# Mutating an antibody Fv against a Paenibacillus DUF5071 domain-containing protein

Target sequence: MTESNHLIPKSKFDFGAIQRLQQLDPQALIPILSELLVWLQDINWPVAIPMSKILLIVPNEIVPHVRNVLHTNDSEWIEWCLQYIVSFLPVALIRKLEPELQRIAYSPTKEEVEGESHLTAQELLQTLDNH

Starting Fv, numbered sequentially along each chain: VH: DVQLQESGPSLVKPSQTLSLTCSVTGDSITDDLWSWIRKFPGNRLEYMGYVGYKGDSSYNPSLKSRISITRDTSKNQYYLDLNSVTTEDTATYYCANFTGFYWGQGTLVTVSA VL: DIVLTQSPATLSVTPGNSVSLSCRASQSVDDGLHWYQQKSHESPRLLIKFATTLESGIPSRFSGSGSGTDFTLSINSVETEDFGMYFCQQTSTEPITFGGGTKLEIK

Computed backbone of the complex, before any changes:
């Protein structure tokens, strides 16, 4: 599957790739999740929100890739992963990201504060506390 | 079922601003890109632009700074403003969502003195 | 801008016969090409998306083929309800553009 002949969007407008991903057997998504997740780096990219919904088809398998994003210095990519992936995960899977959520919520970078990612993380942690 | 409905004046005088509203039902406008497209006499279609997921807009360069596309998520509506119109802006104006391929019924706007 | 050239401009056909409509792009649009039908006083109706995918609710006598620069809409056994205008649209590259249309009319 690393030979992604139109499975990985070629541009921010490549909705043909989105259609093909929507028609895949979910198992076929797993090998390319890290390549797909890069399309959430800018939520204003036209393919970004449709891509976020595709990634949620395999919620267990996306968690390690989201964790990797939460360890980067890309504050916008972090925010979009929190808003469009993590917030839609089952509580059990959000809990697997608790260390990363704690860091963002209470030890945010300057850019994470400016993007309000610390507030997003605090809200997600409150969800865990209520369960 | 997404439905789009254009509303606004059918007659605008040259040099004025053409302002239209698209009302969306059956889906939230935060989940797609929302477009304006116009059809001139003679059946030529022109894509005017869209408003994106966070309210950022992208415009056809042919319209440059004359065009503004905005939205109001609380009303589930988005808008077209086209400044400094001339008779060449006479067309049927459609709203449409980008990924769903749904179009409104269209509204004819005539620019005439 | 990507120019989409539709041919022929007008196509006359007797109901029951089959036709093909052409859309040619000035540069590759991959599969980002869509086909619409528009009848008088109606809004455009999507027939085919992404070059070959038949839209739900569209009769199977419609089909699309092609990729890159040369695209075809085929209508097998034209019915009287099929007469009207047909447009192609590309969404691969900004600005999004449309073809000039093909008028399908009764022979």
């Amino acid at each position: 599957m690393t030979e992604s002949n139109h499975l990985i969007p070629k541009s921010k407008f490549d909705f043909g790739a989105i259609q093909r991903l929507q028609q895949l057997d979910p198992q076929a998504l797993i090998p390319i999740l890290s390549e797909l997740l890069v399309w959430l780096q800018d939520i204003n990219w036209p393919v970004a929100i449709p891509m976020s919904k595709i990634l949620l088809i395999v919620p267990n398998e996306i968690v390690p890739h989201v964790r990797n994003v939460l360890h980067t210095n890309d504050s916008e990519w972090i925010e979009w992963c929190l808003q469009y992936i993590v917030s839609f995960l089952p509580v059990a899977l959000i809990r697997k990201l608790e260390p990363e959520l704690q860091r963002i919520a209470y030890s945010p970078t300057k850019e994470e504060v400016e993007g309000e990612s610390h507030l997003t993380a605090q809200e997600l942690l409150q969800t865990l506390d209520n369960h | 079922d997404v439905q789009l409905q254009e509303s606004g004046p059918s007659l605008v005088k040259p040099s004025q601003t053409l302002s239209l509203t698209c009302s969306v039902t059956g889906d939230s406008i935060t989940d797609d890109l929302w477009s304006w497209i116009r059809k001139f006499p003679g059946n030529r279609l022109e894509y005017m632009g869209y408003v994106g997921y966070k309210g950022d807009s992208s415009y056809n360069p042919s319209l440059k700074s004359r065009i503004s596309i905005t939205r109001d998520t609380s009303k589930n509506q988005y808008y077209l403003d086209l400044n400094s119109v001339t008779t060449e802006d006479t067309a049927t104006y459609y709203c449409a969502n980008f990924t769903g391929f749904y179009w409104g019924q269209g509204t004819l706007v005539t620019v005439s003195a | 801008d990507i120019v989409l050239t539709q041919s022929p401009a007008t196509l006359s056909v007797t109901p029951g016969n089959s036709v093909s409509l052409s859309c040619r792009a000035s540069q590759s649009v991959d599969d980002g090409l869509h086909w619409y039908q528009q009848k008088s006083h109606e809004s455009p109706r999507l027939l085919i998306k992404f070059a070959t995918t038949l839209e739900s609710g569209i009769p199977s006598r419609f089909s699309g083929s092609g990729s890159g620069t040369d695209f075809t809409l085929s209508i097998n056994s034209v019915e009287t309800e099929d007469f009207g205008m047909y447009f192609c649209q590309q969404t691969s590259t900004e600005p999004i553009t449309f073809g000039g249309g093909t008028k399908l009319e009764i022979k």

All structures and binding effects described here were predicted computationally rather than measured.

## Heavy-chain p.Tyr53Glu

The first variant carried p.Tyr53Glu in heavy-chain CDR-H2, where the tyrosine lay against target Pro46 and Ile49 and hydrogen-bonded to the Pro46 backbone. Against the starting design, the variant was predicted to lose heavily on binding. It could not be placed reliably on the target, perhaps because this background depended on the ring's nonpolar contact. The starting design remained the parent for the next variant.

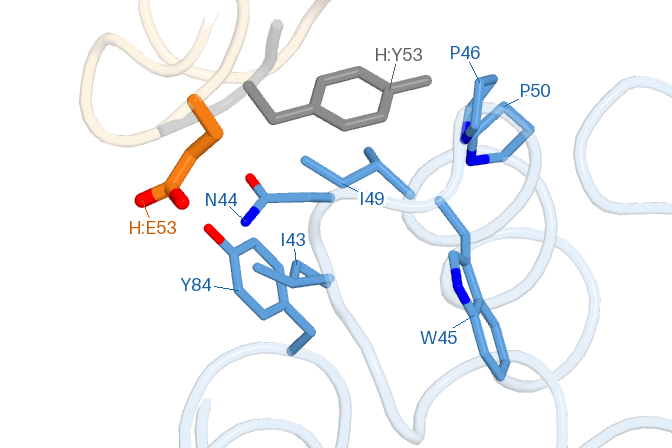
Heavy-chain p.Tyr53Glu laid onto the parent's pose near target Pro46 and Ile49, with the old side chain gray, the new one orange and target residues blue. The close-ups each come from a single predicted structure, whose polar contacts are dashed; the text counts only contacts that most of the models share.

## Heavy-chain p.Asp56Asn and p.Phe98Tyr

This variant combined heavy-chain p.Asp56Asn in CDR-H2 with p.Phe98Tyr in CDR-H3. The aspartate had hydrogen-bonded to target Asn44, and the phenylalanine had contacted target Phe13 and Phe15. Grafting the pair onto the parent improved its predicted grip, and both were carried forward.

Asn56 only grazed target Asn44, while Tyr98 rested on target Phe15 and Pro46. Light-chain Lys49 gained a hydrogen bond to target Gln19, and heavy-chain Tyr50 left target Phe13. Aromatic rings pair well with proline, which may have helped, but neither mutation was tested alone.

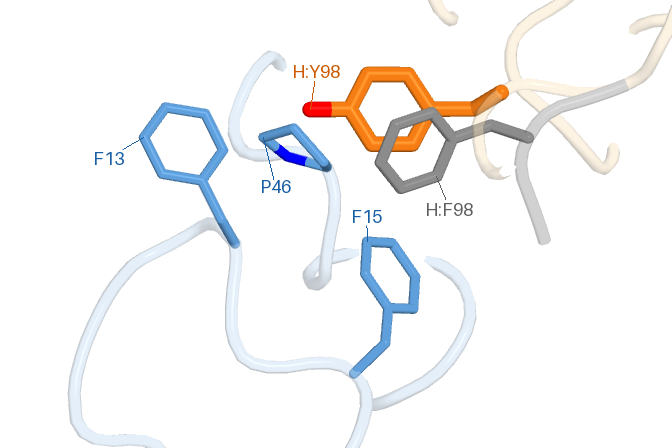
Heavy-chain p.Phe98Tyr with target Phe13, Phe15 and Pro46.

## Heavy-chain p.Tyr53Phe and p.Tyr98Pro

Heavy-chain p.Tyr53Phe removed the hydroxyl from the ring beside target Pro46 and Ile49, while p.Tyr98Pro replaced the ring on target Phe15 and Pro46. The combination appeared strongly detrimental to predicted binding and was dropped. No dependable pose emerged. Proline could have distorted CDR-H3, and phenylalanine could not maintain a side-chain hydrogen bond, but their effects were inseparable.

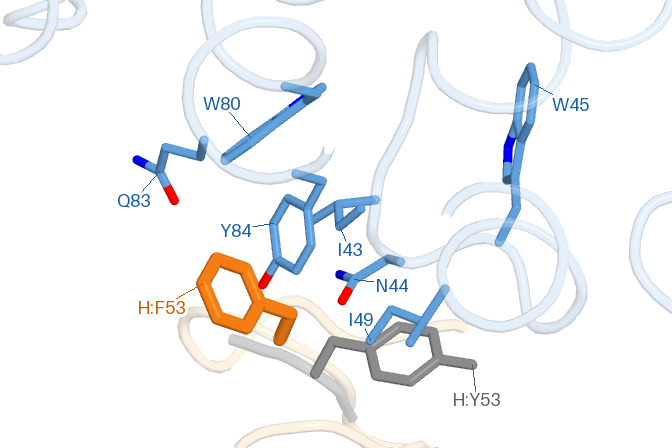
Heavy-chain p.Tyr53Phe near target Ile43, Asn44, Trp45 and Ile49.

## Light-chain p.Lys49Asn

Light-chain p.Lys49Asn shortened a framework residue that hydrogen-bonded to target Gln19. Compared with the parent, it was predicted to lose by a wide margin and was set aside. The asparagine scarcely reached Gln19, and light-chain Phe50 also lost contact with that residue, although heavy-chain Asn56 settled against target Asn44. Lysine's length probably helped hold this part of the interface together.

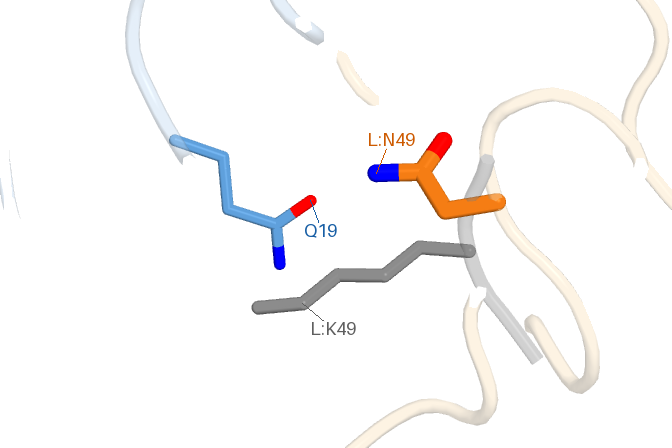
Light-chain p.Lys49Asn with target Gln19.

## Heavy-chain p.Tyr53Glu with Asn56 and Tyr98 present

Heavy-chain p.Tyr53Glu was tried again, with the tyrosine still contacting target Pro46 and Ile49. Grafted onto this parent, it tightened the modelled grip and was retained.

The glutamate lay against target Ile43 and Trp80, hydrogen-bonded to target Tyr84 and made a backbone hydrogen bond with target Asn44. Heavy-chain Thr30 gained a backbone hydrogen bond with Tyr84, while heavy-chain Lys54 gave up target Gln83 and Tyr84. Heavy-chain Asn56 and light-chain Thr53 nestled against target Asn44 and Gln19, respectively. Glutamate's methylenes plausibly suited the nonpolar surface while its carboxylate accepted a hydrogen bond. The earlier pair of mutations apparently made this arrangement accessible.

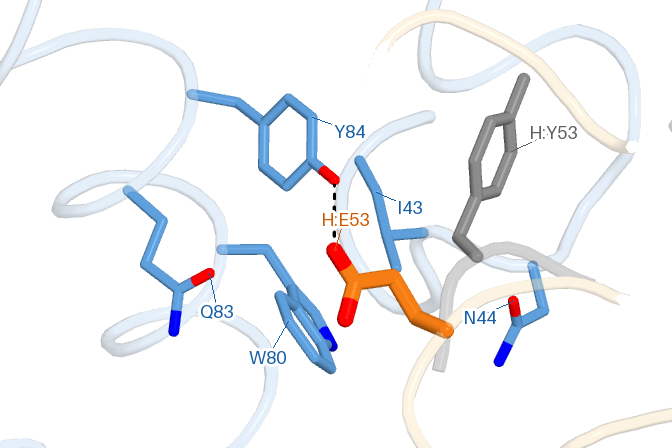
Heavy-chain p.Tyr53Glu near target Ile43, Asn44, Trp80 and Tyr84, with the old binder laid onto the new pose.

## Heavy-chain p.Thr99Gln

Heavy-chain p.Thr99Gln lengthened a CDR-H3 residue that touched target Phe15. It appeared highly detrimental to computed binding and was not kept. The glutamine still touched Phe15, so the contacts did not explain the loss. A compact, branched side chain may simply have fitted better.

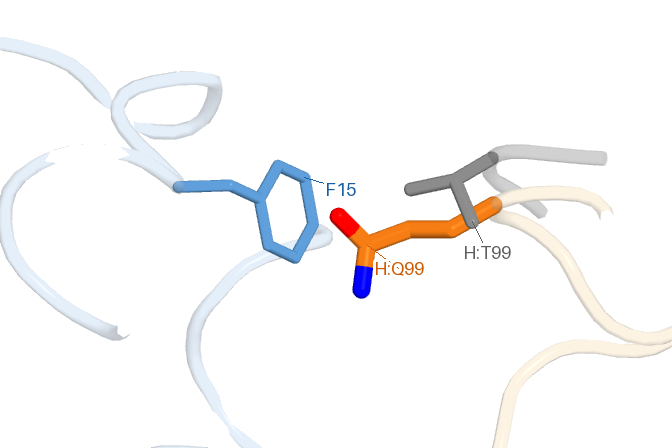
Heavy-chain p.Thr99Gln with target Phe15.

## Light-chain p.Thr93Phe

Light-chain p.Thr93Phe altered a CDR-L3 residue that only brushed target Phe13. The variant roughly tied with the parent in predicted binding and was not adopted. The new ring found no lasting contact, suggesting that proximity to a target aromatic was not enough to produce stacking.

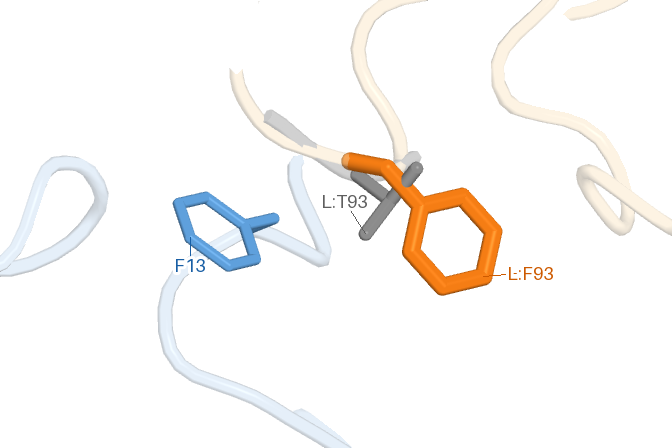
Light-chain p.Thr93Phe with target Phe13.

## Light-chain p.Asp31Asn

Light-chain p.Asp31Asn neutralized a CDR-L1 aspartate that formed a salt bridge with target Arg20 but also sat near the like-charged target Asp14. Introducing it loosened the predicted grip, so the aspartate stayed. The asparagine merely skimmed target Gly16, Gln19 and Arg20, and light-chain Thr53 no longer rested against Gln19. The salt bridge was probably worth more than the repulsion cost.

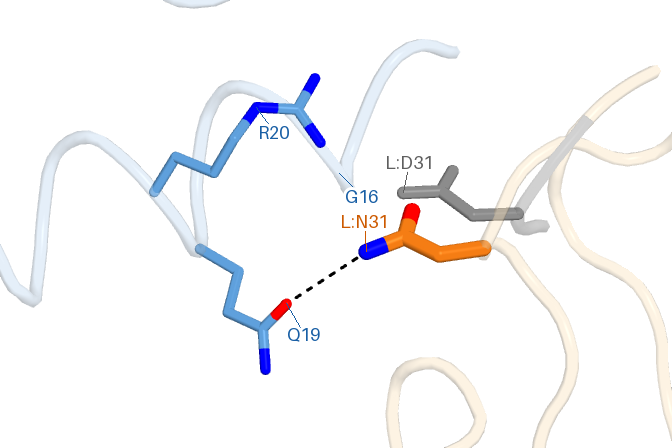
Light-chain p.Asp31Asn with target Gly16, Gln19 and Arg20.

## Heavy-chain p.Leu33Gly and light-chain p.Asp30Gly

Heavy-chain p.Leu33Gly removed a CDR-H1 side chain lying against target Asn44 and Pro46, and light-chain p.Asp30Gly removed a CDR-L1 side chain with no regular target partner. Together they appeared severely detrimental to modelled binding and were discarded. The variant's placement was uncertain. Loss of the leucine was the likelier cause, although either glycine could have made its loop too flexible.

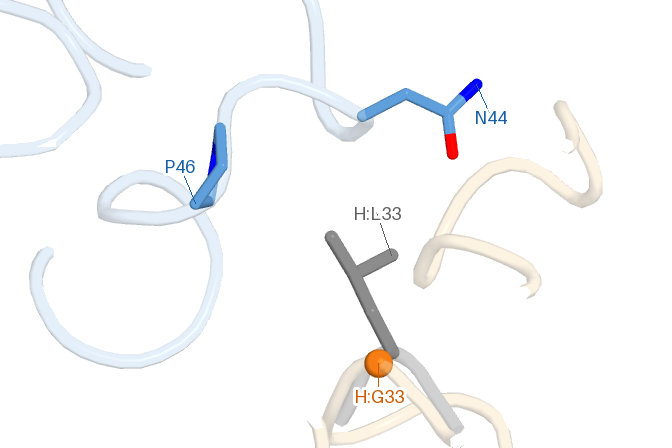
Heavy-chain p.Leu33Gly laid onto the parent's pose beside target Asn44 and Pro46.

## Heavy-chain p.Glu53Arg

Heavy-chain p.Glu53Arg reversed the charge of the residue engaging target Ile43, Asn44, Trp80 and Tyr84. It was predicted to fall far behind the parent, which kept its glutamate. No convincing pose was found. Arginine is larger and donates hydrogen bonds, so it probably could not take over a site that had accommodated an acceptor.

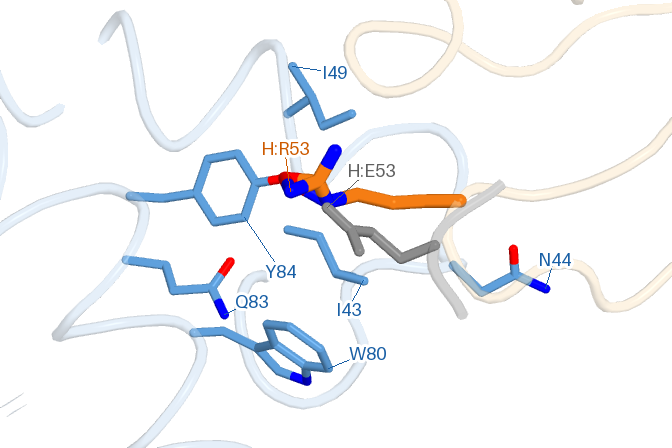
Heavy-chain p.Glu53Arg near target Ile43, Asn44, Trp80 and Tyr84.

## Light-chain p.Phe50Leu

Light-chain p.Phe50Leu replaced a CDR-L2 ring that lay against target Phe15, Gly16 and Gln19. Grafting it in strengthened the computed grip, and this variant became the parent. Leucine touched the same residues, while heavy-chain Lys54 gained a hydrogen bond to the backbone of target Gly115. The smaller hydrophobic side chain may have let the Fv seat more closely on this helix.

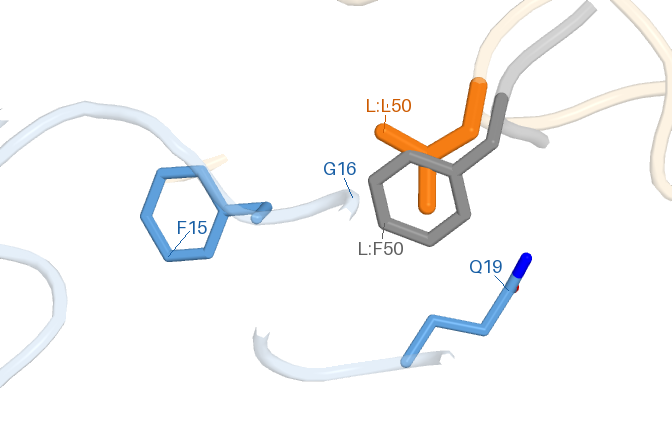
Light-chain p.Phe50Leu with target Phe15, Gly16 and Gln19.

## Heavy-chain p.Lys54Arg and p.Ser57Ala

Heavy-chain p.Lys54Arg and p.Ser57Ala both fell in CDR-H2. The lysine lay along target Trp80 and bonded to the target Gly115 backbone, whereas the serine had no stable target contact. The pair appeared essentially inconsequential for predicted binding and was not retained.

Arginine preserved the lysine's interactions and added a salt bridge to target Glu79, while alanine made no steady contact. The extra bridge brought no evident net gain, perhaps because pairing charges also costs them their hydration.

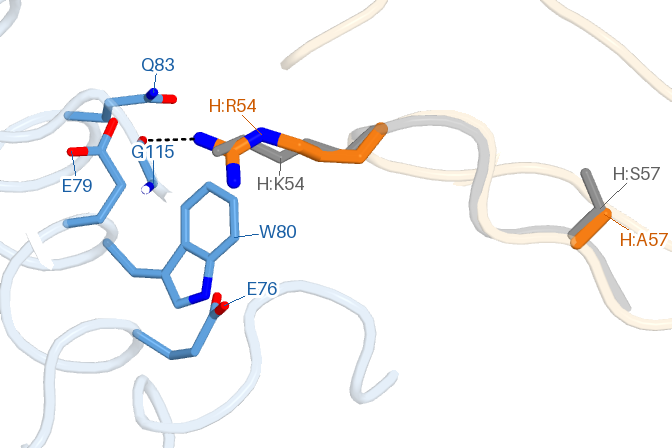
Heavy-chain p.Lys54Arg and p.Ser57Ala with target Glu79, Trp80 and Gly115.

## Heavy-chain p.Thr99Gln with light-chain Leu50 present

Heavy-chain p.Thr99Gln again replaced the threonine touching target Phe15. Against the updated parent, it lost on predicted binding, though less heavily than before, and was dropped. Contact with Phe15 again persisted without explaining the loss, but both backgrounds favored the shorter residue.

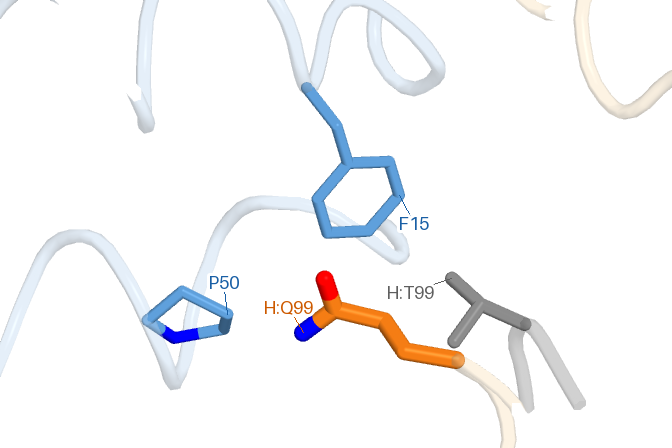
Heavy-chain p.Thr99Gln with target Phe15 and Pro50.

## Heavy-chain p.Thr30Met

Heavy-chain p.Thr30Met changed a CDR-H1 residue that made a backbone hydrogen bond with target Tyr84. Adding it left the modelled grip about the same, and the threonine stayed. Methionine kept the bond and also leaned on Tyr84. The backbone interaction probably mattered more here than the side chain's identity.

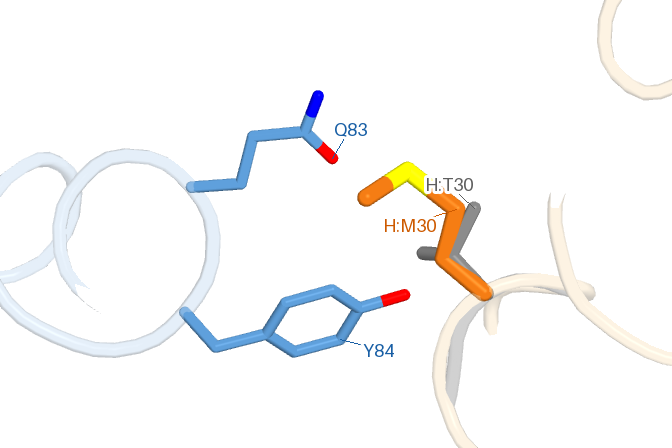
Heavy-chain p.Thr30Met with target Gln83 and Tyr84.

## Heavy-chain p.Lys54Val

Heavy-chain p.Lys54Val replaced the lysine that ran along target Trp80 to the target Gly115 backbone. It appeared very detrimental to predicted binding and was not carried forward. The variant had no trustworthy pose. Valine probably lacked the reach, positive charge and hydrogen-bond donor that lysine and arginine both supplied.

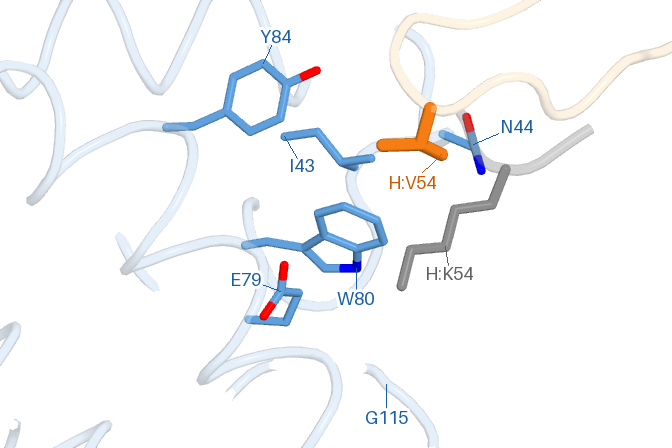
Heavy-chain p.Lys54Val laid onto the parent's pose near target Trp80 and Gly115.

## Heavy-chain p.Tyr98Asn and light-chain p.Ser92Ala

Heavy-chain p.Tyr98Asn removed the ring contacting target Phe15 and Pro46, and light-chain p.Ser92Ala altered a CDR-L3 residue at the fringe of target Phe13. The variant was predicted to lose substantially to the parent and was set aside. Its position on the target was unresolved. The missing ring was the more plausible cause, but the alanine's contribution was unknown.

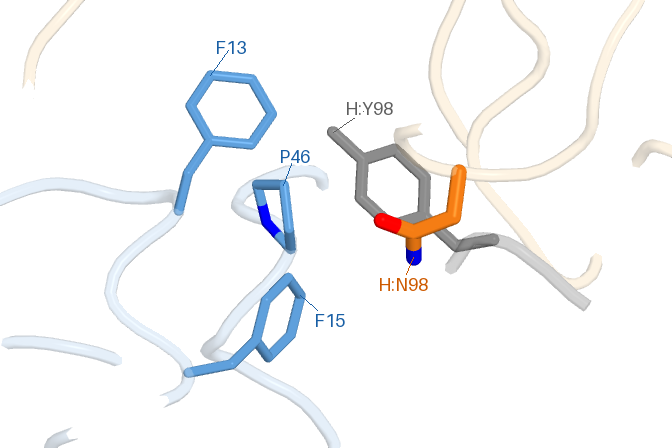
Heavy-chain p.Tyr98Asn with target Phe13, Phe15 and Pro46.

## Heavy-chain p.Tyr98Gln

Heavy-chain p.Tyr98Gln, made alone, replaced the same ring on target Phe15 and Pro46. It greatly loosened the parent's predicted grip and was not kept. Glutamine retained Pro46 but lost Phe15. A new hydrogen bond from heavy-chain Tyr50 to the target Asn44 backbone and a salt bridge between light-chain Glu94 and target Lys12 did not compensate. As with the proline and asparagine variants, the result suggested a need for an aromatic side chain here.

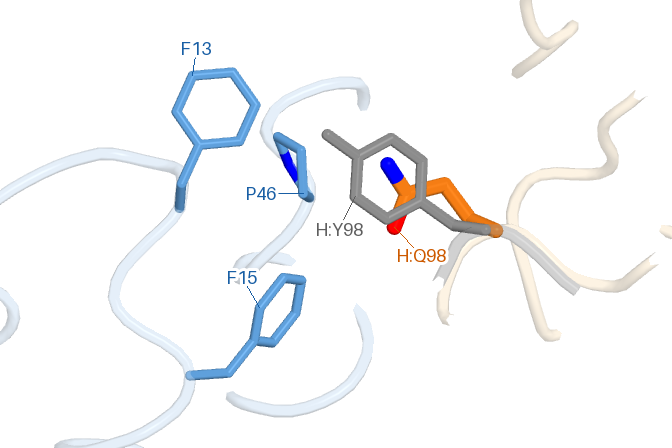
Heavy-chain p.Tyr98Gln with target Phe13, Phe15 and Pro46.

## The resulting design

The best design carried heavy-chain p.Tyr53Glu, p.Asp56Asn and p.Phe98Tyr with light-chain p.Phe50Leu. It was predicted to bind far better than the starting Fv, through a confidently modelled interface.

Final sequence: VH: DVQLQESGPSLVKPSQTLSLTCSVTGDSITDDLWSWIRKFPGNRLEYMGYVGEKGNSSYNPSLKSRISITRDTSKNQYYLDLNSVTTEDTATYYCANYTGFYWGQGTLVTVSA VL: DIVLTQSPATLSVTPGNSVSLSCRASQSVDDGLHWYQQKSHESPRLLIKLATTLESGIPSRFSGSGSGTDFTLSINSVETEDFGMYFCQQTSTEPITFGGGTKLEIK

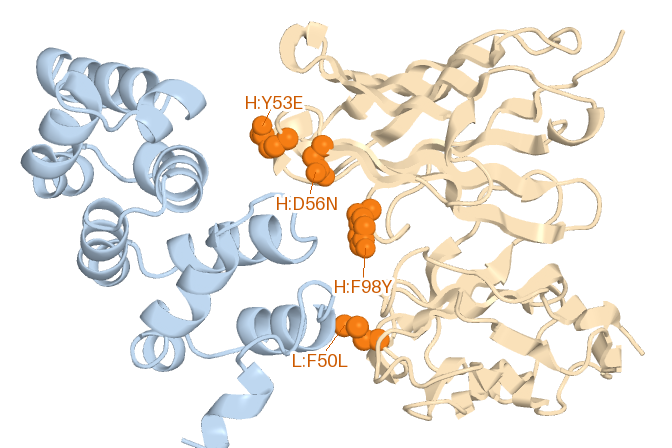
The whole final complex, with the target pale blue, the binder pale orange and side chains that differ from the start as orange spheres.

## What the predictions favored for this target

Around target Phe15 and Pro46, the predictions favored an aromatic residue at heavy-chain 98, with compact threonine at 99 and, less certainly, leucine at 33. At target Ile43, Asn44, Trp80 and Tyr84, they favored glutamate at heavy-chain 53, but only once heavy-chain Asn56 and Tyr98 were present. Heavy-chain 54 called for a long, positively charged side chain reaching along target Trp80 to Gly115.

On the light chain, leucine at 50 was preferred to phenylalanine against the target helix bearing Phe15, Gly16 and Gln19, and aspartate at 31 was preferred to asparagine opposite target Arg20. Light-chain Lys49 also seemed worth preserving, although its bond to Gln19 was not among the final contacts.

The predictions argued against removing the ring at heavy-chain 98, placing glutamine at 99 or arginine at 53, shortening either key lysine, and neutralizing light-chain Asp31. Larger hydrophobic residues at heavy-chain 30 and light-chain 93 offered no clear benefit, so fit at the central positions appeared to matter more than added bulk elsewhere.